Substitutions in a minibinder designed against flavoredoxin

The starting design was an 84-residue helical minibinder, modelled against flavoredoxin from Bacillota. Nothing was measured experimentally: all structures and effects on binding were computational predictions.

Target sequence: MALNYTENLEKGIELLQKRGAFLTVKDEDRLNTMTIGWGSVGFQWRIPVFAVLVRKSRYTHNLIENATEFTISIPFEEELKKSLVFCGTKSGRDFDKFQECDLKTEGGKEVSTPVIANCGLIYECKIIYKQDMDPSLLDEDLDKNCYPDKDYHTMYFGKIVACYMNK

Starting binder sequence: PAWVNGEDEEEYQRALARIARRVDRELKGINFDARELRGLERSARYYIQQNADELEDLSEEEVVDVAAEWRLENPGQSIIAPFQ

This is the structural model for those sequences.
């Protein structure tokens, strides 16, 4: 089946921006999810790419630095709205977010990292590049508005290896 | 109210605290700590700044209601950090 990485992209970006999505990452011993509200889907290096940002202070940053994959699960329905707030507010350092939010996972089609159940749109990604943000290259107003505590992101670029509606 | 345009910082800060408290109350179970409540206040200030023209003619209570509802419906739109 051919990969249609742009299917439902408009709605996916709308919901990412409005409500957020689950970024799920694992290493050898740990599995964690956090809410993201920023990201991009595009075509670079002759492949479809999902780029995500993770602040250096986040527990997920420690995991994704040792990971080769991530998944993005975008809820279409309202039932996971409070879970998105919790997973974007609280740290996996302090909480088992899957237990606290009763989040159910499902196996991915192409990657070993799970996806979040009951999410309408799924991306499965293999990490191919990362870039620490260089504050000297950042627009001054964006630096002030988005990084008042100087907690900059690392950008992670994932080759999209699966993209599908879940259910 | 005139404070939506930045003319009374004390009143602005009180309104932001009311918005954050409303969000905290409506989202039972999150248990926002003090740092996280500051994040809600910063998010609300951003929203009010972006919408000051529409909010200027509303009462303070109406601004608090509109901004709190926006935050509850748009958890992914925080520019400073989606969720601290």
């Amino acid at each position: 089946m051919a990969l249609n990485y742009t299917e439902n992209l408009e709605k996916g970006i709308e919901l990412l921006q409005k409500r957020g999505a689950f970024l799920t990452v694992k290493d050898e011993d740990r599995l964690n999810t956090m809410t993201i509200g920023w990201g991009s889907v595009g075509f670079q290096w002759r492949i479809p790419v999902f780029a995500v940002l993770v602040r250096k202070s986040r527990y997920t940053h420690n995991l994704i630095e040792n990971a080769t994959e991530f998944t993005i699960s975008i809820p279409f329905e309202e039932e996971l709205k409070k879970s998105l707030v919790f997973c974007g507010t609280k740290s996996g350092r302090d909480f088992d977010k899957f237990q606290e939010c009763d989040l159910k996972t499902e196996g991915g089609k192409e990657v070993s990292t799970p996806v979040i159940a009951n999410c309408g749109l799924i991306y499965e990604c293999k990490i191919i590049y990362k870039q620490d943000m260089d504050p000297s290259l950042l627009d001054e107003d964006l630096d002030k508005n988005c990084y008042p505590d100087k907690d900059y992101h690392t950008m992670y670029f994932g080759k999209i290896v699966a993209c599908y509606m879940n259910k | 109210p005139a404070w939506v345009n930045g003319e009374d910082e004390e009143e602005y800060q009180r309104a932001l605290a009311r918005i954050a408290r409303r969000v905290d109350r409506e989202l039972k179970g999150i248990n926002f700590d003090a740092r996280e409540l500051r994040g809600l206040e910063r998010s609300a200030r951003y929203y009010i700044q972006q919408n000051a023209d529409e909010l200027e003619d509303l009462s303070e209570e109406e601004v608090v209601d509109v901004a709190a509802e926006w935050r509850l419906e748009n958890p992914g739109q925080s520019i400073i950090a989606p969720f601290q």

Two binder loops made most of the contacts. In the first, Leu27, Ile30 and Phe32 lay along the target helix bearing Lys82, Val85, Phe86 and Thr89, while the backbone hydrogen-bonded to target Lys82 and Lys90. In the second, Pro75 sat among target Arg19, Lys81 and Val85, and binder Gly76 and Gln77 paired backbone to backbone with target Lys18 and Gln17. Binder Glu36, Arg42 and Glu73 formed salt bridges with target Lys90, Asp149 and Lys81, respectively.

Each variant was built on and compared with the best design so far, called the template.

The first variant, W70Y, replaced a tryptophan in binder helix 3 that had no steady target contact. It was a better predicted binder and became the template. Tyr70 made no steady contact either, but binder Gln84 now rested on target Ile36, and binder Glu73 no longer sat near the like-charged target Glu78. Any benefit was probably indirect.

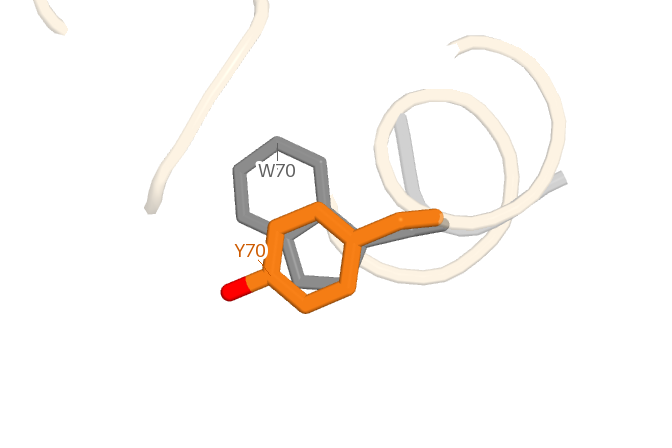
W70Y, with the old side chain gray and the new one orange; target residues, blue when present, are too distant to appear. These views use one predicted model apiece and draw its polar contacts as dashes; the description keeps to bonds found in a majority of the models.

Y12L and V63I changed binder helices 1 and 3 at positions without lasting target contact. The pair gave a better predicted binder, and both were carried forward. Neither new residue engaged the target, so the contacts did not explain the gain.

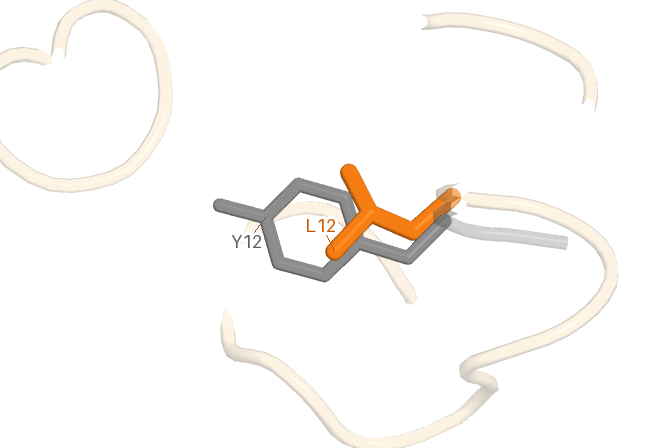
Y12L, with no target residue close enough to draw.

I30E and P75A altered both contact loops. Binder Ile30 had rested on target Lys82 and Phe86, and Pro75 on target Arg19, Lys81 and Val85. This was a far poorer predicted binder, and it could not be placed reliably on the target. A charge in one nonpolar contact, the loss of a rigid ring from the other, or both could have been responsible.

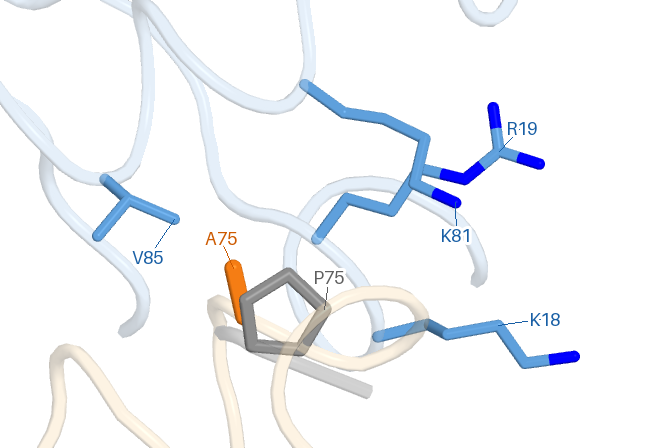
P75A with target Lys18, Arg19, Lys81 and Val85.

V64I slightly enlarged a residue in binder helix 3 that had no steady target contact. Predicted binding was essentially unchanged, and the template kept valine. The isoleucine also stayed out of the interface.

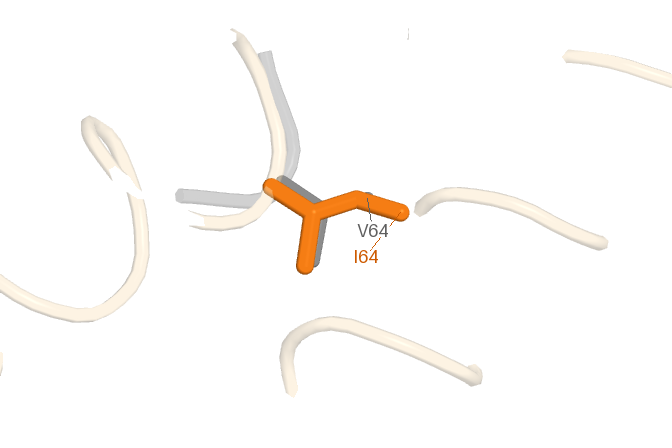
V64I, with no target residue in view.

F83M replaced a ring in binder helix 4 that lay against target Thr89 while its backbone bonded to target Arg58. The result was a poorer predicted binder. Methionine kept both contacts, and binder Ile80, Ala81 and Gln84 found new ones, but Gln84 lost its packing against target Gly37 and Trp38 and its hydrogen bond to the latter's backbone. The phenyl ring may have helped position the binder's C-terminus.

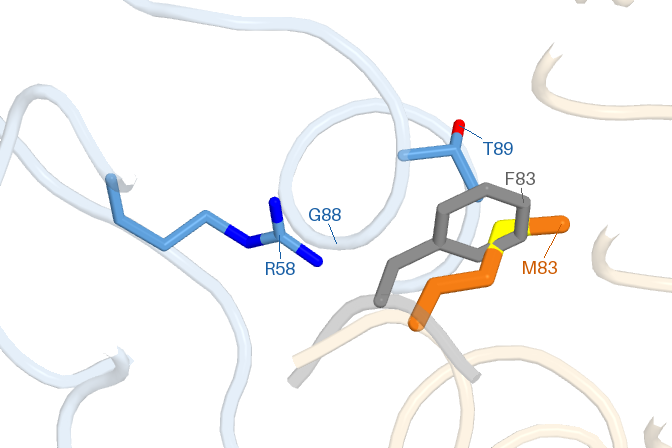
F83M with target Arg58, Gly88 and Thr89.

F32Y and I80D came together. Binder Phe32 had touched target Val85 and Thr89, and Ile80 had covered target Thr35, Val85 and Gly88. The variant proved a poorer predicted binder. Tyr32 retained only Thr89, Asp80 merely grazed target Arg55, and binder Phe83 and Gln84 lost contacts, although others formed elsewhere. Added polarity probably suited the surface around Val85 poorly, but the two effects could not be separated.

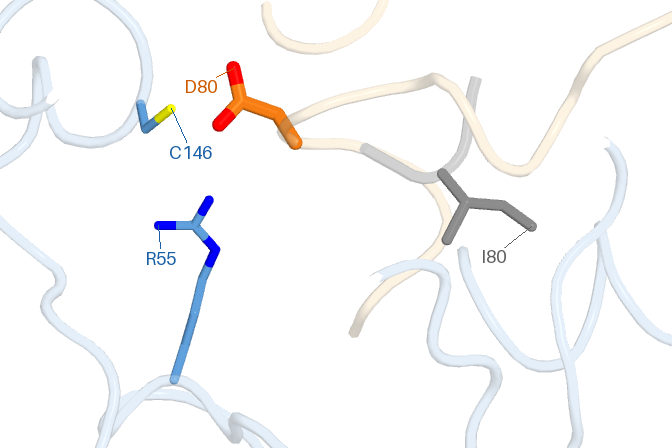
I80D with target Arg55 and Cys146, the old binder laid onto the new pose.

K28W and L72E replaced binder residues whose backbones hydrogen-bonded to target Lys82 and Lys81, respectively. Together they made a far poorer predicted binder, with no dependable bound arrangement. Either side chain might have disturbed the backbone shape behind those bonds.

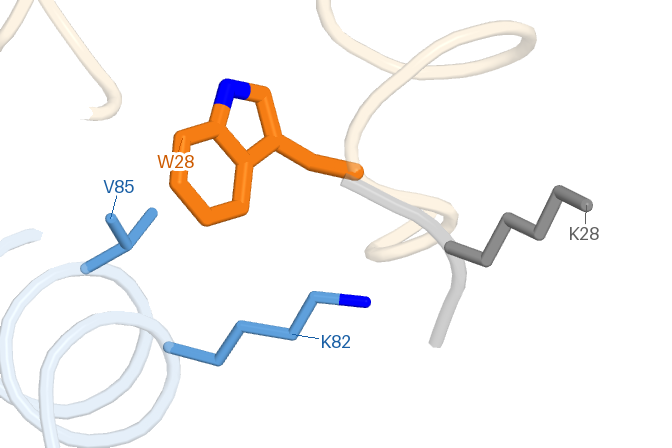
K28W with target Lys82 and Val85.

W3F reduced the size of an aromatic residue near the binder's N-terminus that had no steady target contact. It was a far poorer predicted binder. Phe3 also stayed off the target, yet binder Lys28, Phe32 and Gln84 lost interactions with target Lys82, Val85 and Trp38, respectively. Such scattered losses suggested that Trp3 supported the binder's fold.

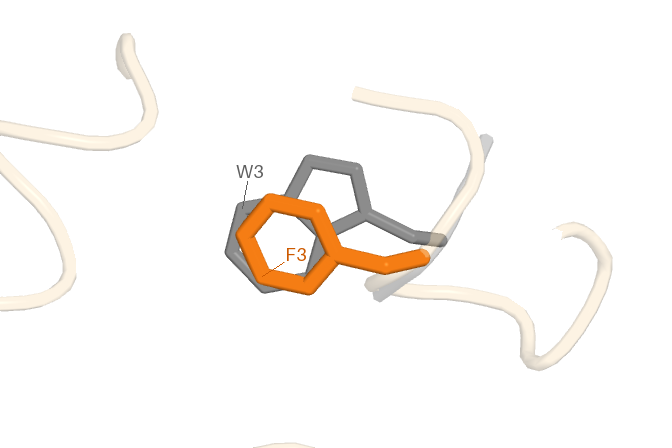
W3F, the old binder laid onto the new pose, with no target residue nearby.

K28G removed the side chain from the binder residue whose backbone bonded to target Lys82. This alone gave a far poorer predicted binder, whose position on the target was uncertain. Glycine can make the same bond, so the loop may have needed a suitable side chain here to hold its shape.

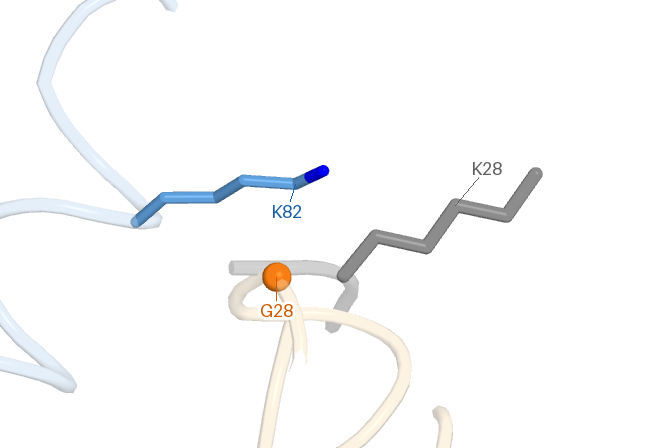
K28G with target Lys82.

K28R was paired with I80H. Binder Lys28 had supplied the backbone bond to target Lys82, and Ile80 had lain on target Thr35, Val85 and Gly88. The combination was a poorer predicted binder. Arg28 had no steady contact, His80 bonded instead to the backbone of target Asn145, and binder Phe32 left target Val85. As with aspartate, a more polar residue at position 80 seemed a poor exchange for aliphatic packing, though the arginine may have contributed.

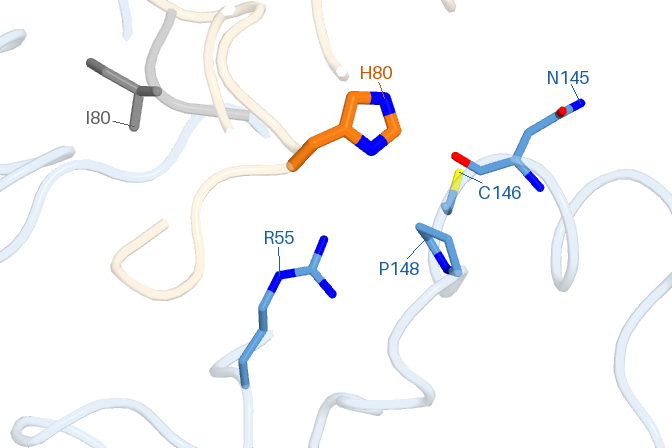
I80H with target Arg55, Asn145, Cys146 and Pro148, the old binder laid onto the new pose.

L27F put a ring where binder Leu27 had touched target Val85. A poorer predicted binder resulted. Phe27 kept Val85 and also reached target Lys82, so lost contacts were not the explanation; leucine may simply have fitted the loop better.

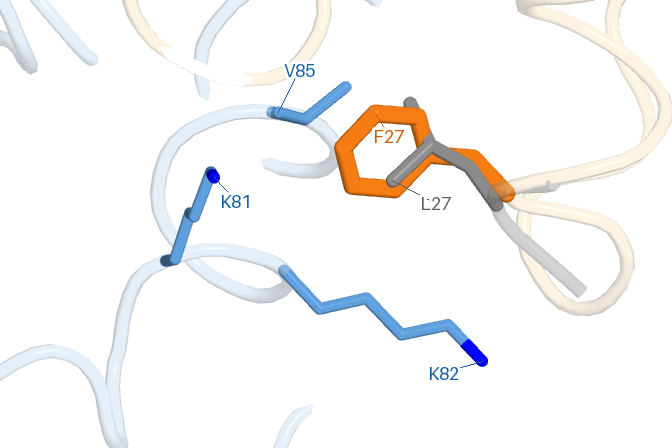
L27F with target Lys81, Lys82 and Val85.

I30W enlarged the binder residue lying on target Lys82 and Phe86. The variant was a far poorer predicted binder and yielded no trustworthy complex. Taken with the variant containing I30E, this suggested a need for a compact nonpolar side chain against the target helix.

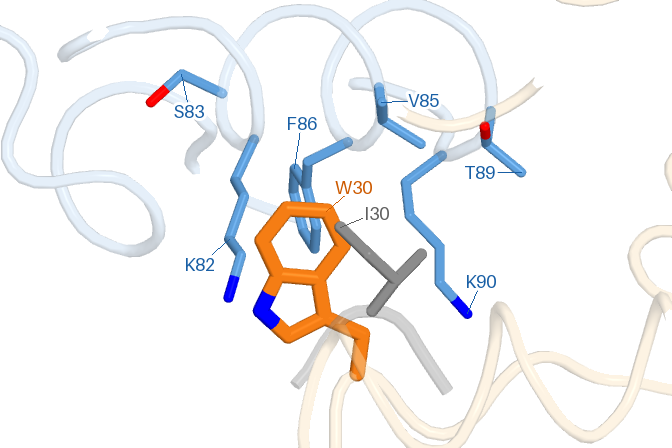
I30W with target Lys82, Val85, Phe86, Thr89 and Lys90.

P82K replaced a proline in binder helix 4 that only brushed target Arg55. It gave a poorer predicted binder. The lysine made marginal contact with target Asp149, without a salt bridge, and binder Ile80 picked up target Leu84. A positive charge near Arg55 may have been unfavorable.

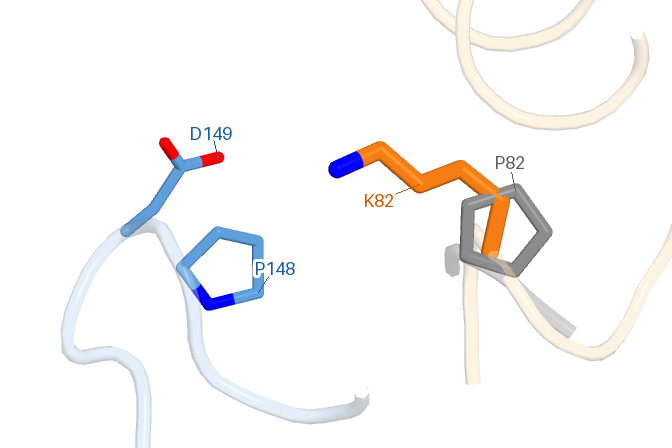
P82K with target Pro148 and Asp149.

E36W and F83Y were combined. Binder Glu36 had packed against target Lys90 and formed a salt bridge with it, while binder Phe83 had contacted target Thr89 and Arg58. The pair produced a far poorer predicted binder that could not be placed with confidence. Tryptophan cannot make the salt bridge, a plausible cause, although the tyrosine hydroxyl could also have interfered.

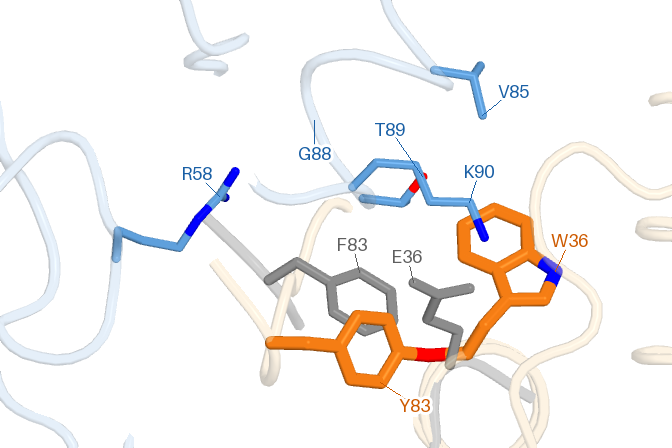
F83Y and E36W with target Arg58, Val85, Gly88, Thr89 and Lys90, the variant laid onto the earlier design's pose.

A15V and R71M changed residues in binder helices 1 and 3, neither in steady contact with the target. This was a better predicted binder, and both substitutions entered the template. The new residues also stayed off the target, and binder Tyr46 lost a contact with target Asn145. The contacts did not account for the gain; better packing within the binder was one possibility.

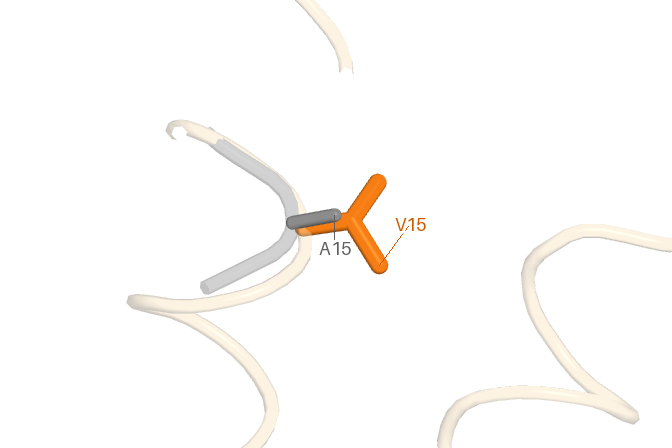
A15V, with no target residue near enough to show.

G76L and A81I added bulk at two binder positions. Gly76 had paired with the backbone of target Lys18, and Ala81 had lightly touched target Trp38 and Arg55. The outcome was a far poorer predicted binder. Leu76 kept its bond and met target Gln17, Arg19 and Gly37, while Ile81 settled on Trp38. However, binder Gln77 lost its backbone bond to target Gln17, and binder Phe32 and Glu36 lost packing against target Thr89 and Lys90. One or both larger side chains probably shifted the binder out of its seat.

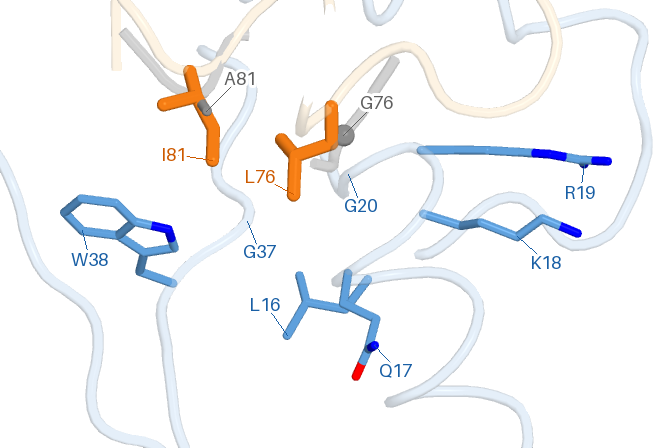
G76L and A81I with target Gln17, Lys18, Arg19, Gly37 and Trp38.

L72Q and P82V replaced binder Leu72, whose backbone bonded to target Lys81, and binder Pro82, which grazed target Arg55. The variant was about as good a predicted binder as the template and was not adopted. Gln72 and Val82 only brushed those same partners, and binder Asn74 gained a hydrogen bond to target Lys18, perhaps offsetting the one lost. Proline itself did not appear essential at position 82.

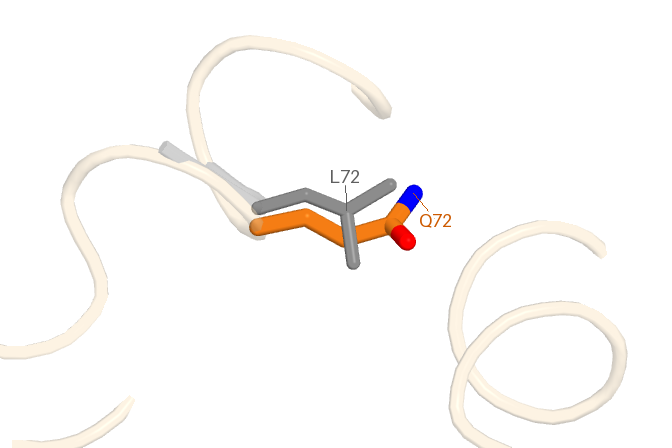
L72Q, with no target residue close enough to appear.

The best design carried Y12L, A15V, V63I, W70Y and R71M. It was a far better predicted binder than the start, and its interface was modelled with confidence.

Final binder sequence: PAWVNGEDEEELQRVLARIARRVDRELKGINFDARELRGLERSARYYIQQNADELEDLSEEEIVDVAAEYMLENPGQSIIAPFQ

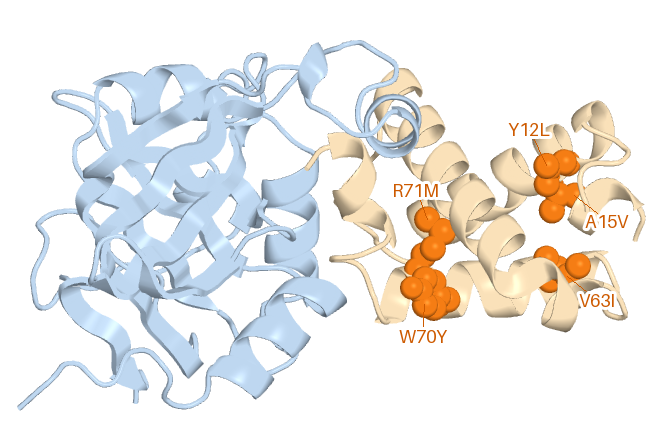
The final complex, with the target pale blue, the binder pale orange and the side chains that differ from the start as orange spheres.

The predictions favored preserving the contact residues and refining the scaffold behind them, since none of the retained substitutions steadily touched the target. Nonpolar binder residues Leu27, Ile30, Phe32, Pro75, Ile79, Ile80 and Phe83 covered the target helix around Val85 and Thr89. The preferred pattern was medium-sized aliphatic side chains at binder positions 27, 30 and 80, phenylalanine at 32 and 83, proline at 75, and an acid at 36 facing target Lys90. For positions 32, 36, 75 and 80, that evidence came only from paired substitutions.

Backbone hydrogen bonds from binder residues 28, 30, 31, 76 and 77 held the loops against the target, while binder Gln84 anchored the C-terminus at target Ile36, Gly37, Trp38, Arg55 and His153. The predictions favored keeping binder Lys28 and Trp3, probably for structural support. They disfavored larger aromatics at binder positions 27 and 30, lysine at 82, variants with a polar residue at 80, and added bulk at 76 and 81 together. Extra contacts alone did not make a better predicted binder.